A tryptophan in a surface loop stood out at the binding site of the target, a glutathione peroxidase from Bacillales. Neighbouring loops contributed phenylalanine, glycine, glutamine and lysine side chains or backbone to the site. All structures and effects on binding described here came from prediction, and none was measured in a laboratory.

Target sequence: MKHTFYDLSAQDADGDHFQMNELEGKVVLIVNTASECGFNSQLNELEKLYKKYNDIGLEILAFPSNNFMNQEPCSATEARDAYSSQHGVSYKVMEKTDVKGEHIHPLFKYLTEGKSGLITNSIKWNFTKFLVTREGKVVKRYPPQKSPLDIEEDVKKYLAG

Starting 94-residue minibinder: METAYSRILDAFIASLAKSNPELADQVRRVVEAALDRDEHEEAWYYALDQAVKHEEPPEVDFDEIDAGDLSEEEFEELKEQHRDFEKAVRRRRQ

Predicted starting complex, target first:
Amino acid sequence: MKHTFYDLSAQDADGDHFQMNELEGKVVLIVNTASECGFNSQLNELEKLYKKYNDIGLEILAFPSNNFMNQEPCSATEARDAYSSQHGVSYKVMEKTDVKGEHIHPLFKYLTEGKSGLITNSIKWNFTKFLVTREGKVVKRYPPQKSPLDIEEDVKKYLAG
Amino acid sequence: METAYSRILDAFIASLAKSNPELADQVRRVVEAALDRDEHEEAWYYALDQAVKHEEPPEVDFDEIDAGDLSEEEFEELKEQHRDFEKAVRRRRQ
Repeated sequence: MKHTFYDLSAQDADGDHFQMNELEGKVVLIVNTASECGFNSQLNELEKLYKKYNDIGLEILAFPSNNFMNQEPCSATEARDAYSSQHGVSYKVMEKTDVKGEHIHPLFKYLTEGKSGLITNSIKWNFTKFLVTREGKVVKRYPPQKSPLDIEEDVKKYLAG
Repeated sequence: METAYSRILDAFIASLAKSNPELADQVRRVVEAALDRDEHEEAWYYALDQAVKHEEPPEVDFDEIDAGDLSEEEFEELKEQHRDFEKAVRRRRQ
């Protein structure tokens, strides 16, 4: 099967097209986010990982989503600006995205269906995380409560390999 | 309303009502609406999200909770999720 993560695309916060094959060779952490969520301190924790590992191949894509209790009410550009000013975010903030339901974005449909090679179910809350290897394989899903700093050893493992 | 989730949520909300009755009322209303839509995991995450926001540790005595149709393994996973959320409450920062 050659239908891979790299066949997918999304828009960034400004609405510009972003093809996942631009990430070839990088370890990627994909996260659905919300500025008003109780877990929003994870935006800062993700920045700590990004600063530490971006130089050796970690990329982080944050997808703002309003699917859970309207905790991301504003536009993608407003979310990016809030993430930067309130949480110091410098990693990439993507388009505002449906991560569940009838209008689920194709990337999140791929991540949550068995086609990625990972057995998983629908996203249940903000700050669900997916780890993708340098070869585009989805290898891990982390639940909302899992701190990004507790993911660091997995990130190091896949960066080495 | 007869799942392990609804029983855990009832216990949590009852505990919250002792320390923060206004938040308990808010959480109950939202949780009940979500449970009416059969969205049990979302209801659970919402309750714990509110606990994190208000620095109210989730207090559930799982020894008092009837696991119902959940296997031992499934119920142990719920206990571990709760423990992870207790850690998240402790890590909450200004």

The binder met the target mainly through its third helix, where Glu42, Tyr45, Tyr46 and Asp49 surrounded target Trp125, with additional contacts from its second and fourth helices. Each trial introduced mutations into the best binder so far, termed the parent sequence, which was replaced only where stated.

## Trial 1: position 30

Val30 to Ile left predicted binding basically where it was. Both side chains packed against target Met69 from the second helix, so the extra carbon found no new partner. Binder Glu41 lost its salt bridge to target Lys124 without evident cost.

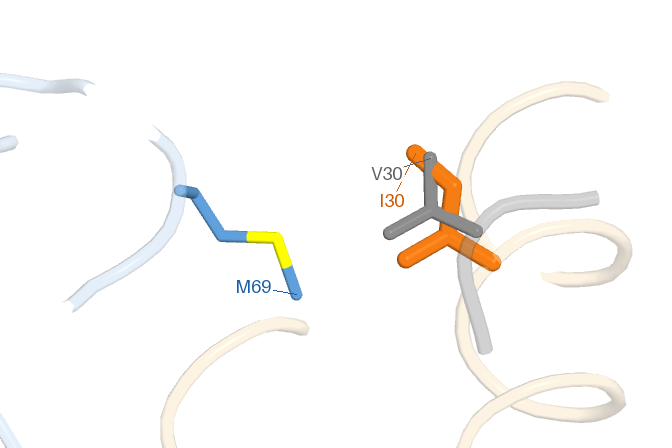
Val30 to Ile beside target Met69, with the old side chain in gray, the new one in orange and target residues in blue. Here and below, any dashes link polar atoms that lie close in one sampled model; the description keeps to bonds found in a majority of the models.

## Trial 2: positions 30, 45 and 84

Following Val30 to Trp, Tyr45 to Asp and Asp84 to Gln, the complex showed severely impaired predicted binding. No reliable pose emerged. Binder Tyr45 had rested on target Lys124, Trp125 and Pro144 and hydrogen-bonded to Gln145. A short, charged aspartate would poorly replace that ring, although the other mutations may have contributed.

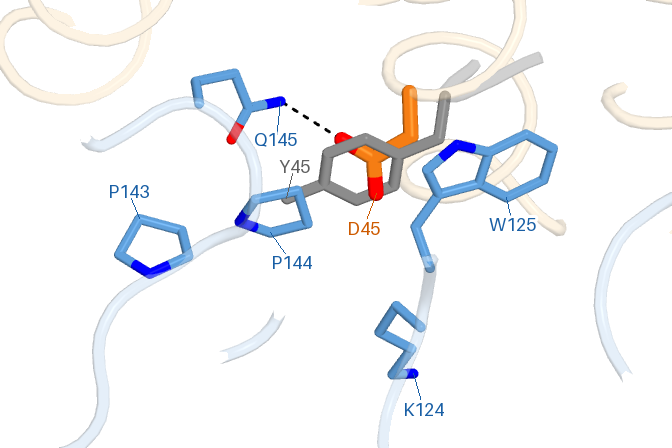
Tyr45 to Asp with target Lys124, Trp125, Pro143, Pro144 and Gln145.

## Trial 3: positions 49, 91 and 93

The combination of Asp49 to Leu, Arg91 to Ile and Arg93 to His seemed to hurt modelled binding. Binder Asp49 had hydrogen-bonded to target Gln71 and the Gly38 backbone. Leucine packed on target Phe39 and Trp125 but could form neither bond, and the pose shifted. This polar loss was the likeliest cause, since the two arginines had made little or no contact.

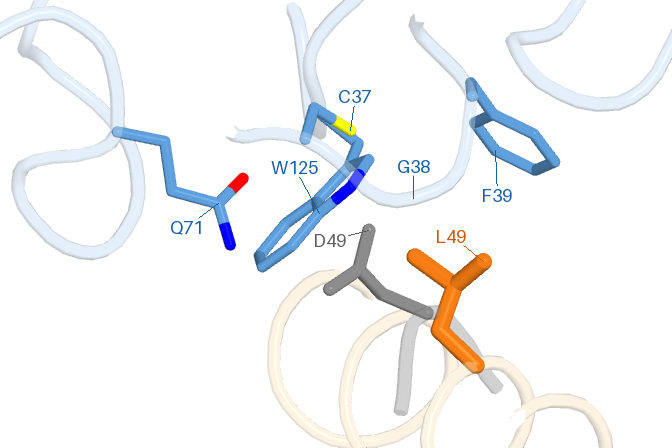
Asp49 to Leu with target Cys37, Gly38, Phe39, Gln71 and Trp125.

## Trial 4: position 52

Predicted binding under Val52 to Leu was greatly improved, and the variant became the parent sequence. Valine in the third helix had reached only target Gly38, whereas the longer leucine also covered Phe39, probably burying more nonpolar surface. Binder Asp49 gained a hydrogen bond to target Trp125, and binder Glu42 switched its salt bridge from target Lys100 to Lys124.

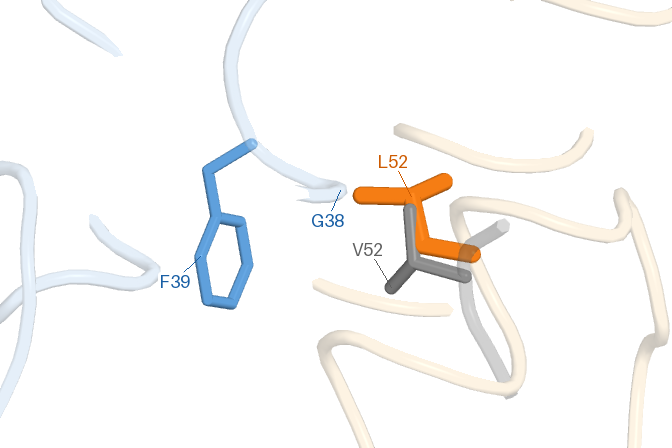
Val52 to Leu with target Gly38 and Phe39.

## Trial 5: position 42

With Glu42 to Ile included, the binder was predicted to underperform the parent sequence. Isoleucine packed against target Phe68, Lys124 and Trp125 but gave up the salt bridge to Lys124. The bridge from binder Glu80 to target Lys146 also disappeared. In this background, the added packing apparently did not repay those losses.

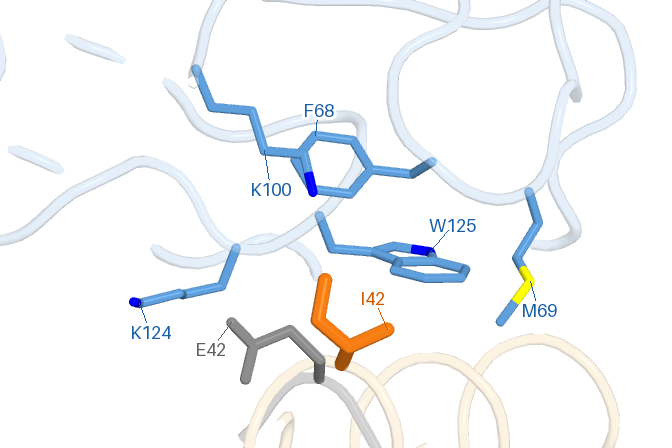
Glu42 to Ile with target Phe68, Met69, Lys100, Lys124 and Trp125.

## Trial 6: positions 41, 77 and 91

Together, Glu41 to Ile, Glu77 to Arg and Arg91 to Tyr pushed predicted binding sharply downward. Binder Ile41 still packed on target Lys124, while positions 77 and 91 in the fourth helix lost their faint contacts. Binder Glu80 and Asp84 also disengaged from target Lys146 and Gln145, respectively. The fourth helix may have loosened, but no single mutation could be blamed.

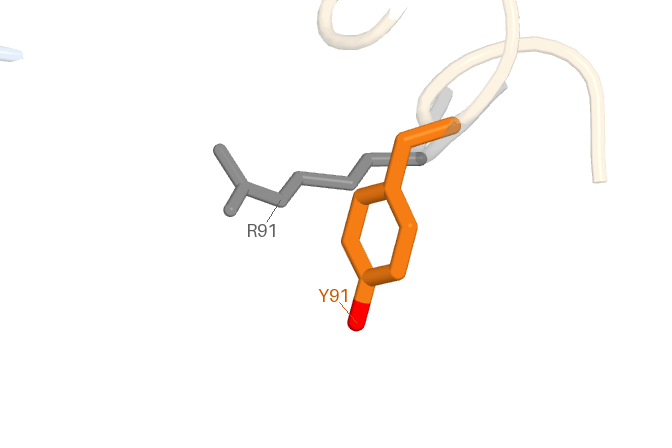
Arg91 to Tyr, with the old binder laid onto the new pose and no target residue close enough to draw.

## Trial 7: positions 42, 48 and 68

Following Glu42 to Ile, Leu48 to Asn and Gly68 to Ser, the complex showed improved predicted binding, and all three mutations entered the parent sequence. Binder Leu48 had only grazed target Phe39, whereas asparagine hydrogen-bonded to target Gln145. Binder Ile42 packed on target Lys124 and Trp125, and this time the Glu80 bridge survived. Because Ile42 alone had been unfavorable and binder Ser68 lay in a loop without stable contact, the new hydrogen bond was a plausible, though unisolated, source of the gain.

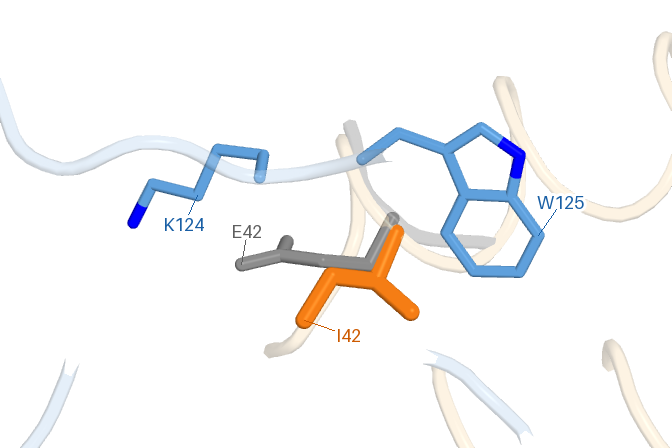
Glu42 to Ile with target Lys124 and Trp125.

## Trial 8: positions 54, 58 and 86

The combination of His54 to Asn, Pro58 to Val and Glu86 to Gln seemed to weaken predicted binding. None of these positions, two in a loop and one in the fourth helix, touched the target consistently before or after. Binder Asn48 nevertheless lost its bond to target Gln145, suggesting an indirect effect.

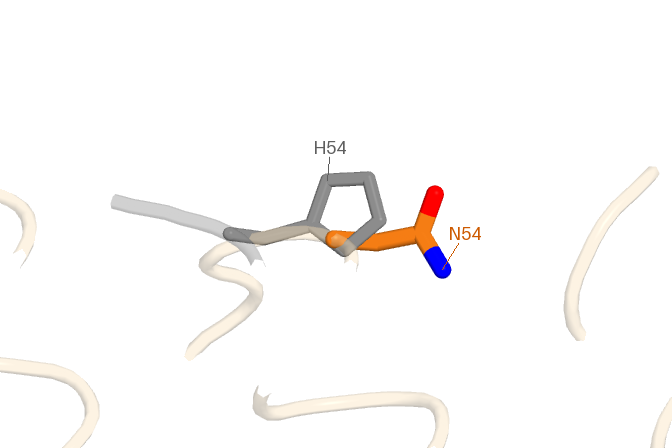
His54 to Asn, with no target residue close enough to draw.

## Trial 9: position 58

Modelled binding under Pro58 to Val alone was severely impaired. Neither residue made steady target contact, yet binder Asn48 again lost target Gln145, and binder Asp49 left target Phe39. Proline restricts the backbone, so it may have held the loop after the third helix in a useful shape.

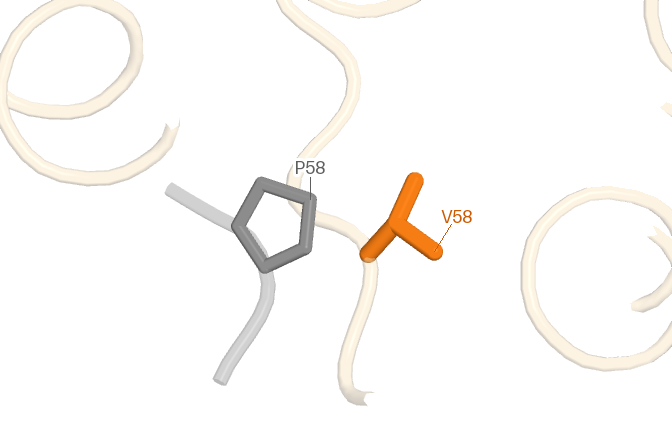
Pro58 to Val, with no target residue in drawing range.

## Trial 10: positions 44, 52 and 92

With Trp44 to Leu, Leu52 to Phe and Arg92 to Thr included, the binder was predicted to fall far below the parent sequence. Binder Phe52 kept target Phe39 but lost Gly38, and the short Thr92 lacked arginine's hydrogen bond to the Gly38 backbone. Position 44 lost a marginal contact with target Gln145. A weaker hold on the glycine loop may have explained the decline.

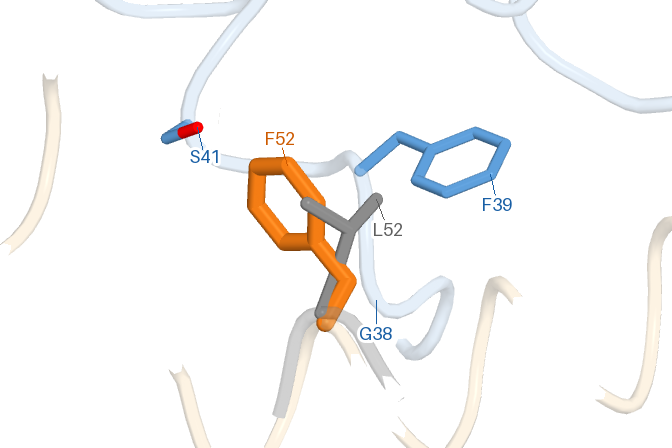
Leu52 to Phe with target Gly38, Phe39 and Ser41.

## Trial 11: position 25

Asp25 to Ala moved predicted binding essentially nowhere. This second-helix position had no stable target contact with either side chain, and its charge appeared dispensable.

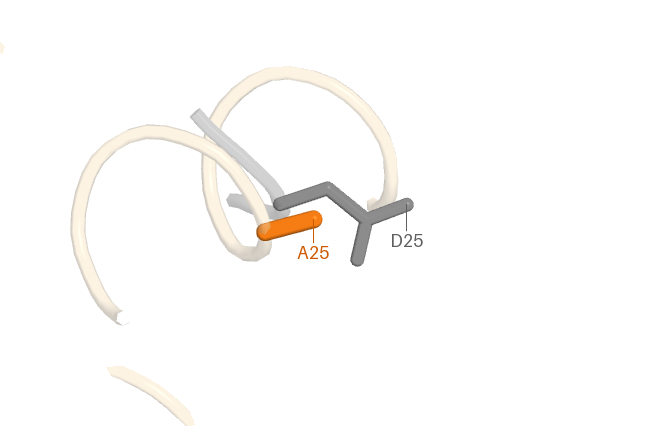
Asp25 to Ala, with no target residue close enough to draw.

## Trial 12: positions 46, 48 and 77

Following Tyr46 to Gln, Asn48 to Thr and Glu77 to Leu, the complex showed impaired predicted binding. Binder Gln46 still packed on target Met69 and Trp125, Thr48 kept the bond to target Gln145, and position 77 lost only a glancing contact with target Pro143. The contacts offered no clear explanation, although glutamine presents less nonpolar surface than tyrosine.

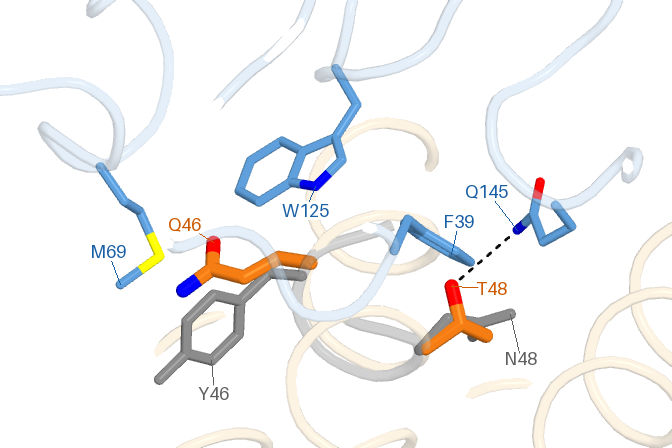
Tyr46 to Gln and Asn48 to Thr with target Phe39, Met69, Trp125 and Gln145.

## Trial 13: positions 46, 52 and 84

The combination of Tyr46 to Arg, Leu52 to Tyr and Asp84 to Glu seemed to hurt predicted binding badly. Binder positions 46 and 52 kept their packing partners. Glu84, however, lost aspartate's salt bridge to target Lys146 while remaining near the like charge of target Asp150, and binder Glu80 lost its bridge too. The longer acid may have disturbed this charged patch, though it was not tested alone.

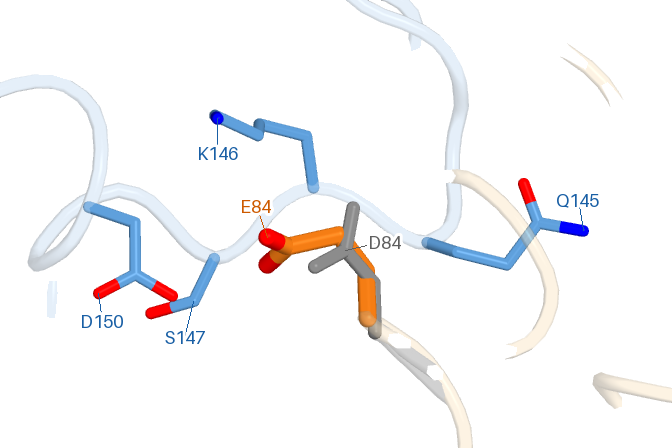
Asp84 to Glu with target Gln145, Lys146, Ser147 and Asp150.

## Trial 14: positions 45, 52 and 87

Predicted binding under Tyr45 to Lys, Leu52 to Trp and Lys87 to Arg was severely impaired. As in the earlier trial that replaced binder Tyr45, no dependable pose was obtained. Lysine would have placed a positive charge near target Lys124 where a ring had packed, and tryptophan may have crowded target Gly38 and Phe39. Whether Arg87 could retain lysine's bridge to target Asp150 remained unknown.

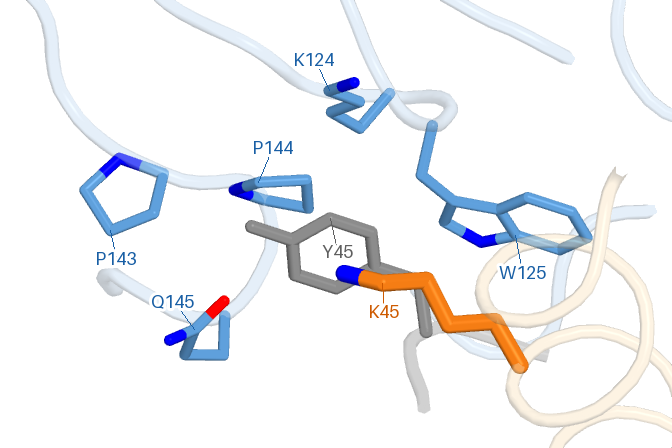
Tyr45 to Lys with target Lys124, Trp125, Pro143, Pro144 and Gln145.

## Trial 15: positions 52, 84 and 91

With Leu52 to Met, Asp84 to Trp and Arg91 to Tyr included, the binder was expected to trail the parent sequence by a wide margin. Binder Met52 lost target Phe39. Trp84 reached that ring and hydrogen-bonded to the target Gln145 backbone, but could not form a salt bridge with Lys146. Tyr91 lost arginine's contacts with target Ser147, Leu149 and Asp150. The new aromatic packing apparently did not make up for these losses.

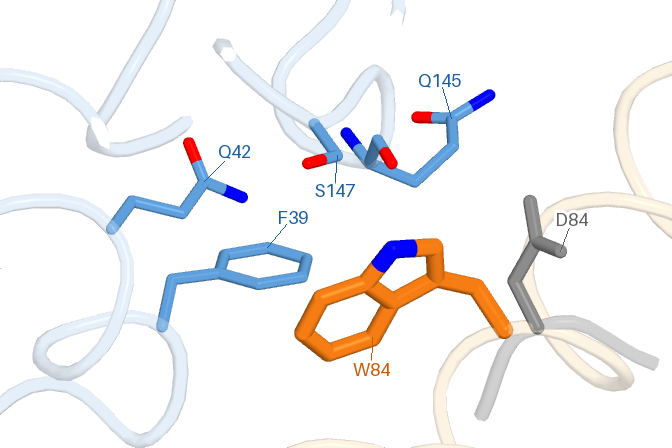
Asp84 to Trp with target Phe39, Gln42, Gln145 and Ser147, the old binder laid onto the new pose.

## Trial 16: position 64

Glu64 to Lys left predicted binding basically unmoved. Neither side chain engaged the target steadily from this binder loop, which probably explained why a charge reversal was tolerated.

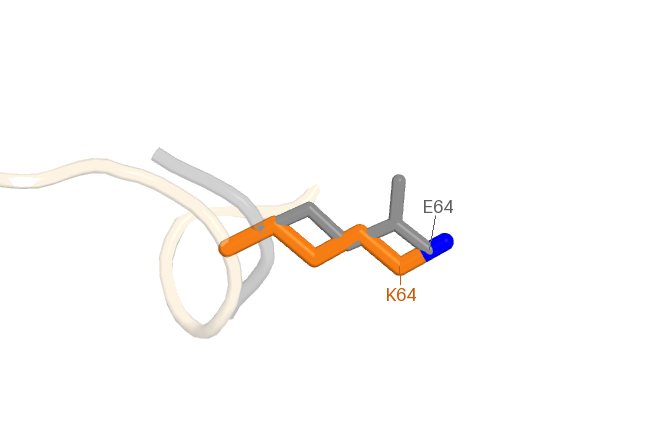
Glu64 to Lys, with no target residue in drawing range.

## Trial 17: position 86

Following Glu86 to Gln alone, the complex showed greatly impaired predicted binding. This fourth-helix position had no steady target contact in either form, although binder Ile42 lost its packing on target Lys124 and Trp125. Local contacts did not explain the result. This mutation and Pro58 to Val each fared worse alone than when combined with His54 to Asn, so their effects were not simply additive.

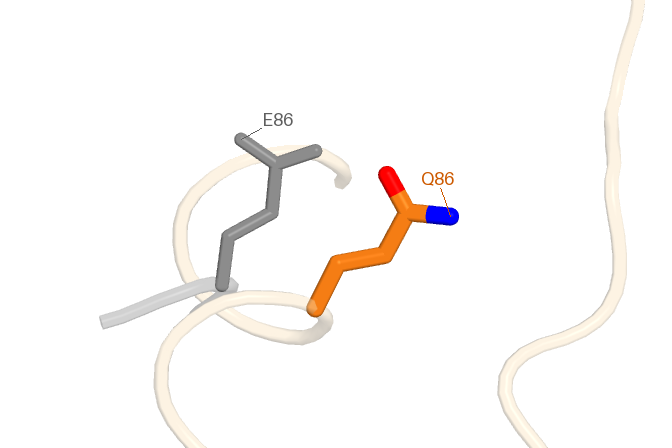
Glu86 to Gln, with no target residue close enough to draw.

## Final design and target preferences

The best design came from trial 7 and carried Glu42 to Ile, Leu48 to Asn, Val52 to Leu and Gly68 to Ser. Its interface was modelled with confidence, and its predicted binding far exceeded that of the starting design.

Final sequence: METAYSRILDAFIASLAKSNPELADQVRRVVEAALDRDEHEIAWYYANDQALKHEEPPEVDFDEIDASDLSEEEFEELKEQHRDFEKAVRRRRQ

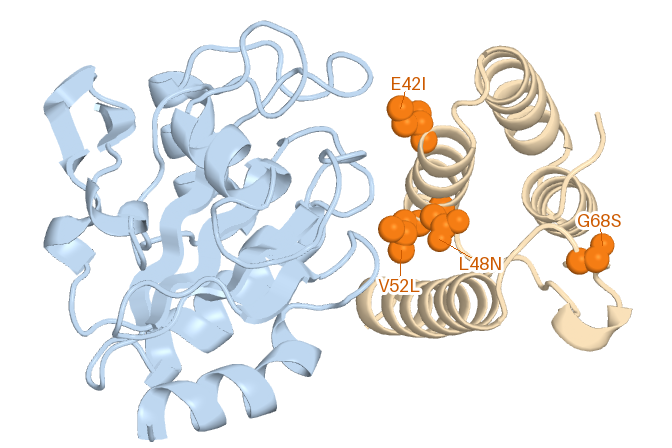
The whole final complex, with the target in pale blue, the binder in pale orange and side chains differing from the start as orange spheres.

The predictions favored a third helix with tyrosines at 45 and 46 against target Trp125, an aspartate at 49 to hydrogen-bond with target Gly38, Gln71 and Trp125, and a leucine at 52 spanning target Gly38 and Phe39. That leucine was the only gain isolated to one mutation. A small polar residue at 48 suited target Gln145, while isoleucine at 42 was favored only alongside Asn48 and Ser68.

On the fourth helix, the predictions favored complementary charge: binder Glu80 and Asp84 against target Lys146, and binder Lys87 and Arg91 against target Asp150, with binder Arg92 bonding to the target Gly38 backbone. They disfavored charged residues at 45, leucine at 49, aromatics or methionine at 52, and tyrosine at 91, although each was tested only in combination. They also argued against replacing binder Pro58 or Glu86, which mattered despite making no steady contact with the target.